# Editing a minibinder against ureidoglycolate lyase

The target, a bacterial ureidoglycolate lyase: MAILMKDIPLIKAVPETIEAYGKFLGKPDRKPTLERGDIDYYHNIAPSGDFTKYPVSSFLICHKHDFILKRVERHKFTEETFIPLEGHSLMILGKKGELKEENLVAVYMDGSWGIQLYRGTWHFAPFPLDPLATFILLSGRDSGPDIEVCDVKQRKMPLPQSWGMI

The starting binder, 66 residues long: MSPEIRSIIRRLKKYLEEYKNFNIKVEYDEDSEEFIVTKTRKSSGEKRRHPLDREIAEDFLERAEQ

The site centres on a target loop running from Arg141 to Asp146 and the strand that follows, where the binder hydrogen-bonds to exposed backbone. The binder's first helix meets target Lys76 and Phe77, and its second lies along target Phe51 to Tyr54.

All structures and outcomes here are computed predictions, and real binding may differ. Each mutant is built on and compared with the template, the best design so far. Residues belong to the binder unless marked as the target's.

## 1. Y15H/K20L/L52A/E62A

Tyr15 rests on target Phe77, Lys20 grazes target Glu148, Leu52 covers target Pro145, and Glu62 pairs with target Lys53. The mutant ranks worse and has no reliable pose. Smaller side chains at 15 and 52 may cost nonpolar contact, but no edit can be singled out.

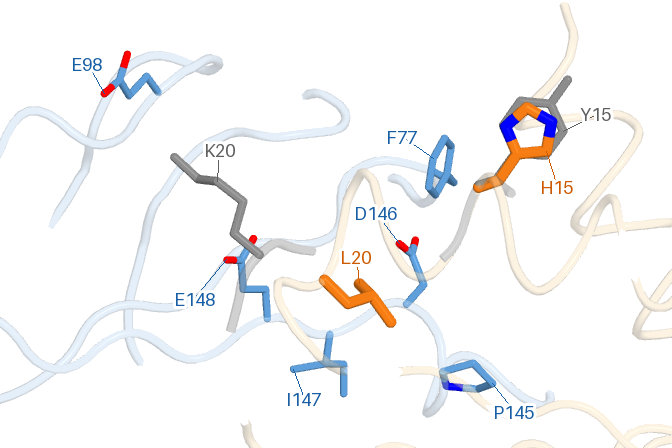
K20L and Y15H overlaid on the template's pose near target Phe77 and Glu148, with old side chains gray, new ones orange and target residues blue. In every panel, a dashed line is a polar contact in that particular model; some don't hold up in repeat predictions, and the text doesn't count them.

## 2. R41K/E55K/F60L/E62R

Arg41 hydrogen-bonds to the backbone of target Val149. In the second helix, Glu55 touches target Tyr54, Phe60 meets target Phe77 and Asp146, and Glu62 pairs with target Lys53. The modelled interaction gets weaker, and the placement is uncertain. Lost aromatic contact or repulsion from target Lys53 could contribute.

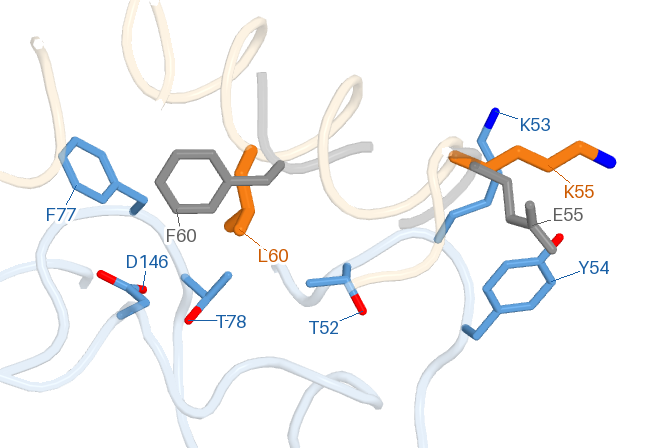
F60L and E55K near target Tyr54, Phe77 and Asp146.

## 3. E18K

Glu18, in the first helix, forms a salt bridge with target Lys76. With lysine here, the binder is predicted to bind more weakly. No dependable pose emerges, but the edit probably turns attraction into repulsion.

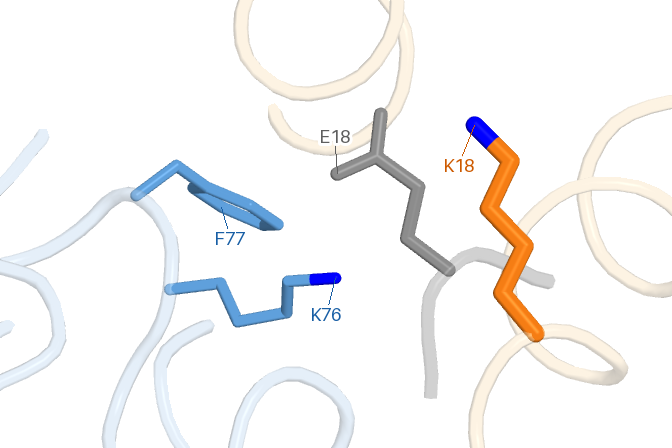
E18K beside target Lys76 and Phe77.

## 4. E18R/D59F

Glu18 pairs with target Lys76, while Asp59 in the second helix hydrogen-bonds to target Thr52 and the backbone of target Lys53. The pair ranks worse, with no trustworthy geometry. Arginine may repel target Lys76, and a phenylalanine side chain cannot replace those hydrogen bonds.

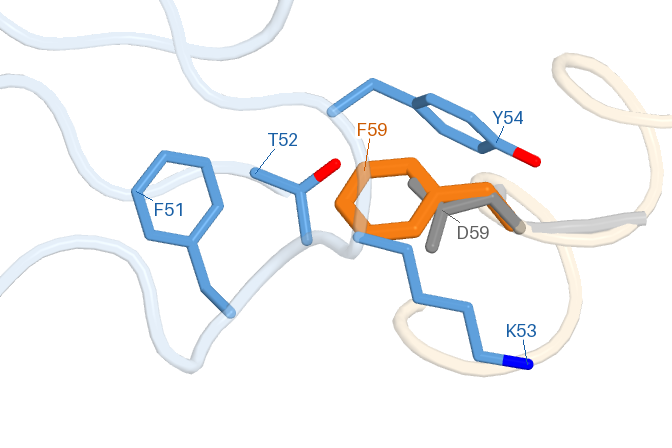
D59F overlaid on the template's pose by target Thr52, Lys53 and Tyr54.

## 5. D59H

Asp59, lying against target Thr52 to Tyr54, now changes alone. The modelled interaction gets stronger, and this becomes the template.

His59 keeps the hydrogen bonds and also reaches target Asp142, which may suit it better than another acid in this setting. Val37 gains contact with target Pro145, though Glu62 loses its salt bridge.

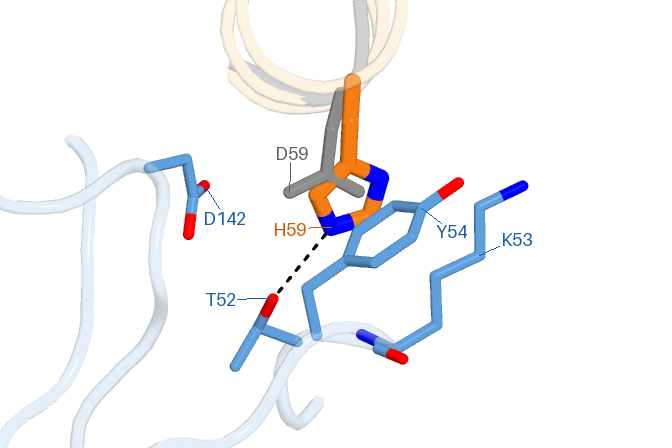
D59H among target Thr52, Lys53, Tyr54 and Asp142.

## 6. N21A/H50L

Loop residue Asn21 hydrogen-bonds to the backbone of target Val149, and His50 in the third strand to that of target Gly144. This mutant ranks far worse and cannot be placed with confidence. Neither new side chain can hydrogen-bond, which may leave target backbone unsatisfied.

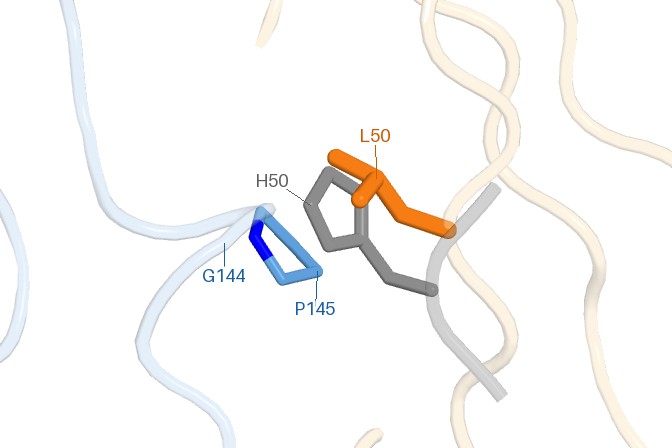
H50L next to target Gly144 and Pro145.

## 7. E18R

Glu18 still forms its salt bridge with target Lys76. Arginine makes the modelled interaction much weaker. The pose is unresolved, but the result echoes mutant 3: positive charge seems unwelcome beside that lysine.

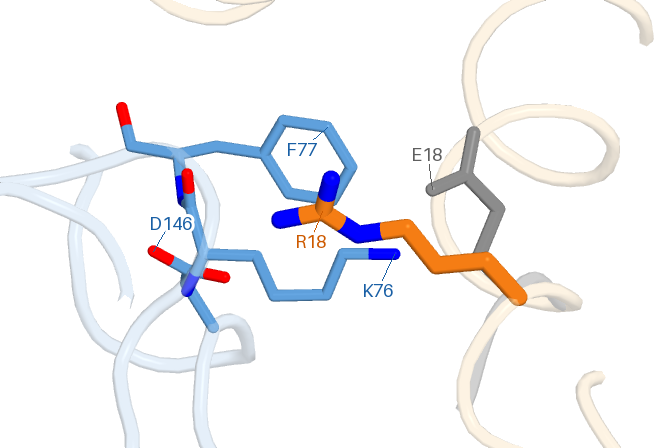
E18R overlaid on the template's pose near target Lys76 and Phe77.

## 8. Y19I/K39F/R41E/I56S

Tyr19 hydrogen-bonds to target Lys76 and Asp146. Lys39 and Arg41, in the second strand, bond to target backbone at Pro145, Ile147 and Val149, and Ile56 lies against target Tyr54, Arg141 and Asp142. Predicted binding is far weaker, with no reliable pose. Removing so much hydrogen bonding at once is a plausible cause.

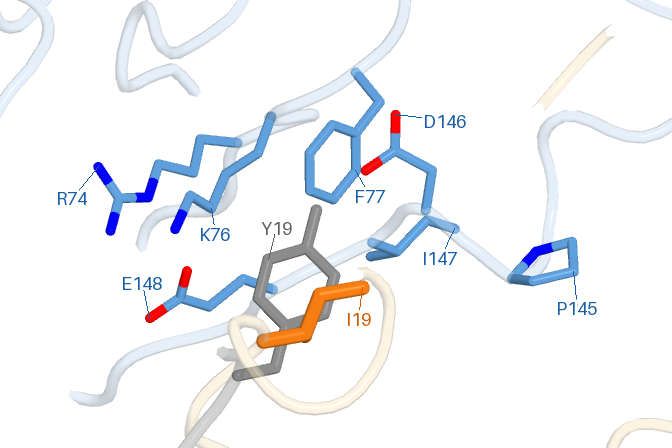
Y19I near target Lys76, Asp146, Ile147 and Glu148.

## 9. R41L/E46Y/R48E/L52F

Arg41 bonds to the backbone of target Val149. In the third strand, Glu46 and Arg48 have no lasting contacts, and Leu52 touches target Pro145. The mutant ranks better and is carried forward.

Leu41 lies across target Val149 to Asp151, Tyr46 meets target Arg71, and Phe52 stays on target Pro145. Ser43 and Ser44 gain hydrogen bonds to target Asp151. This wider footprint may outweigh the loss of Glu18's salt bridge and the closeness of Glu48 to the like-charged target Glu73.

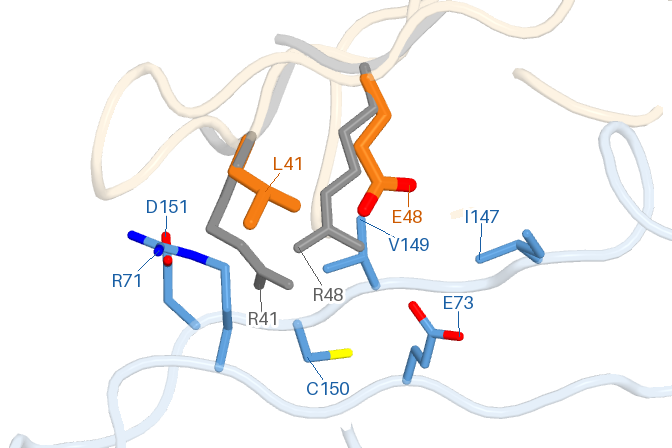
R41L and R48E, with the old binder overlaid on the new pose, near target Arg71, Glu73, Val149 and Asp151.

## 10. L16Y/N21H

Leu16, in the first helix, now only brushes target Pro145, and Asn21 bonds to the backbone of target Val149. The mutant is predicted to bind more tightly and becomes the template.

Tyr16 hydrogen-bonds to the backbone of target Pro145, as Lys39 gives up that bond. His21 preserves asparagine's bond and adds contact with target Glu148 and Cys150. Either ring could account for the gain.

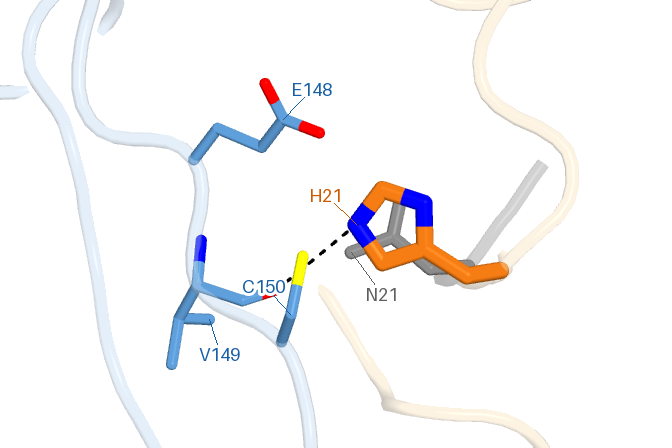
N21H along target Glu148, Val149 and Cys150.

## 11. R6E/E18Q

Neither Arg6 nor Glu18 holds a steady target contact in this template. The pair ranks better, and both edits stay. Glu6 makes no lasting contact, Gln18 just grazes target Lys76, and His59 regains target Lys53. These small shifts do not clearly explain the result.

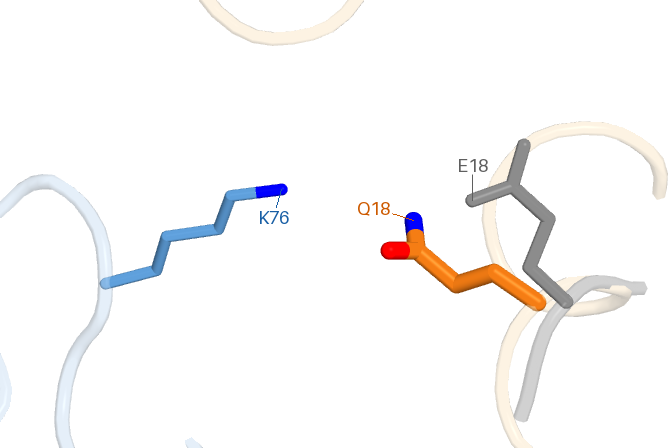
E18Q beside target Lys76.

## 12. Q18N/F52M/E55L/H59Q

Gln18 skims target Lys76, and Phe52 covers target Pro145. Glu55 bonds to target Tyr54 and Arg141, and His59 to target Asp142. The modelled interaction gets much weaker.

Asn18 loses touch, while Met52 keeps the proline contact. Leu55 merely rests on target Tyr54, and Gln59 bonds to target Thr52 instead. Losing the polar links to target Arg141 and Asp142 is a likely cause, though the edits are not tested separately.

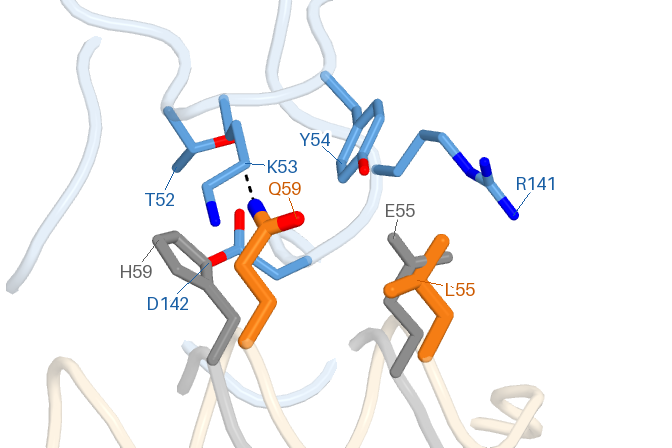
H59Q and E55L near target Thr52, Tyr54, Arg141 and Asp142.

## 13. K39M

Lys39 donates hydrogen bonds to the backbone of target Gly144 and Ile147. Methionine ranks worse. It lies against target Ile147 but has no amino group, and here packing apparently fails to repay the lost bonds.

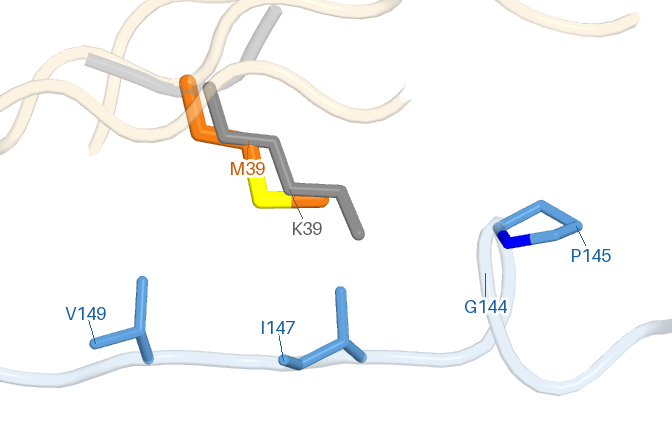
K39M by target Gly144, Pro145 and Ile147.

## 14. K39M/I56V

The edit to backbone-bonding Lys39 is joined by one at Ile56, which touches target Tyr54, Arg141 and Asp142. The mutant is expected to bind more weakly. Met39 again meets target Ile147, and Val56 trades target Tyr54 for target Pro145, seemingly without making up for the lysine.

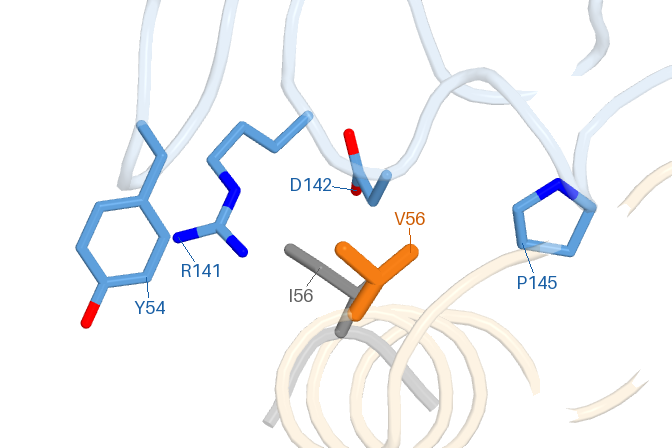
I56V among target Tyr54, Arg141, Asp142 and Pro145.

## 15. Y19M/R63M

Tyr19 touches target Glu148. Arg63, in the second helix, bonds to the backbone of target Phe77 and pairs with target Asp142, despite the nearby target Arg119. The mutant ranks worse. Met19 and Met63 still touch target Glu148 and Phe77 respectively, so the loss of arginine's polar bonds may be responsible.

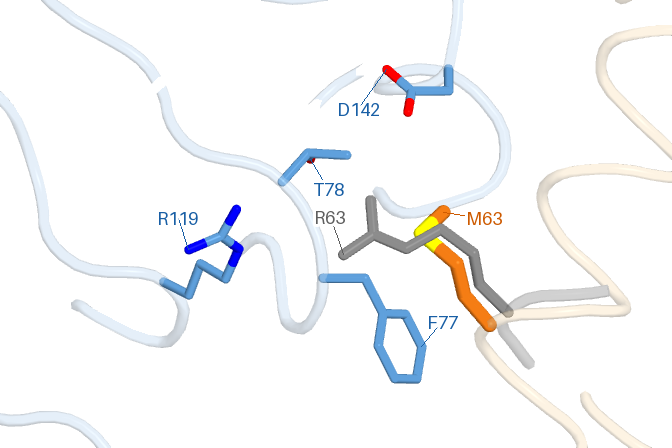
R63M near target Phe77, Arg119 and Asp142.

## 16. K39M/I56V/H59D/E62L

Lys39 bonds to target backbone, and Ile56 touches target Tyr54, Arg141 and Asp142. His59 hydrogen-bonds to target Asp142, while Glu62 has no steady partner. The modelled interaction gets stronger, and all four edits are kept.

Met39 meets target Ile147, Val56 meets target Arg141 and Pro145, and Asp59 forms a salt bridge with target Arg141. Leu62 has no lasting contact. Only H59D/E62L separates this from mutant 14, so that pair reverses the outcome, plausibly through the salt bridge. Histidine outranks aspartate in mutant 5, which suggests that the preference at 59 depends on its surroundings.

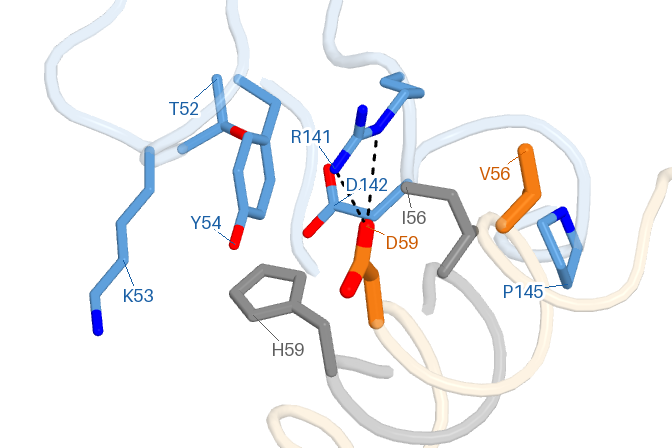
H59D and I56V near target Tyr54, Arg141, Asp142 and Pro145.

## What the predictions favor

Mutant 16 is the best design overall, ranking far better than the start, with a confidently predicted interface.

Its sequence: MSPEIESIIRRLKKYYEQYKHFNIKVEYDEDSEEFIVTMTLKSSGYKERHPFDREVAEDFLLRAEQ

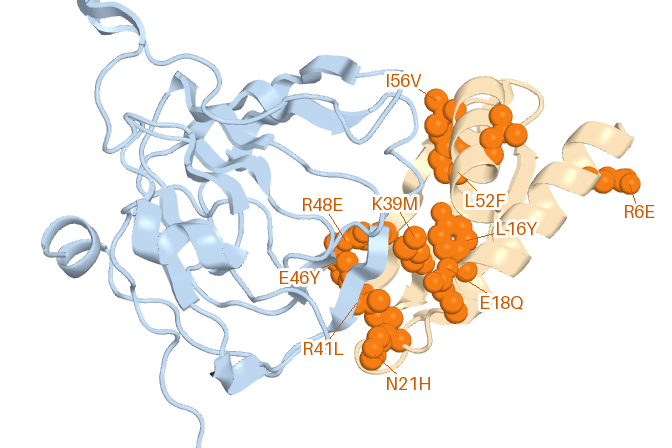
The final complex, with the target pale blue, the binder pale orange and side chains that differ from the start as orange spheres.

The predictions favor aromatic cover for target Phe77 and Pro145, supplied by Tyr15, Phe52 and Phe60, with Tyr16 bonding to the proline's backbone. They also favor broad contact along the target strand from Ile147 to Asp151. Tyr19, His21, Phe22, Met39, Leu41 and His50 pack there, Ser43 and Ser44 add hydrogen bonds, and Tyr46 extends the interface to target Arg71. Most edits arrive in groups, so their individual worth is uncertain.

On the second helix, complementary charges are preferred: acids at 55 and 59 for target Arg141, and arginine at 63 for target Asp142. The models argue against positive charge at 18, near target Lys76, and generally against replacing hydrogen-bonding side chains with nonpolar ones, as in the mutants altered at 21, 50, 55 and 63. Even Met39 ranks below lysine when introduced alone, so a polar contact is best given up only when the model shows compensation elsewhere.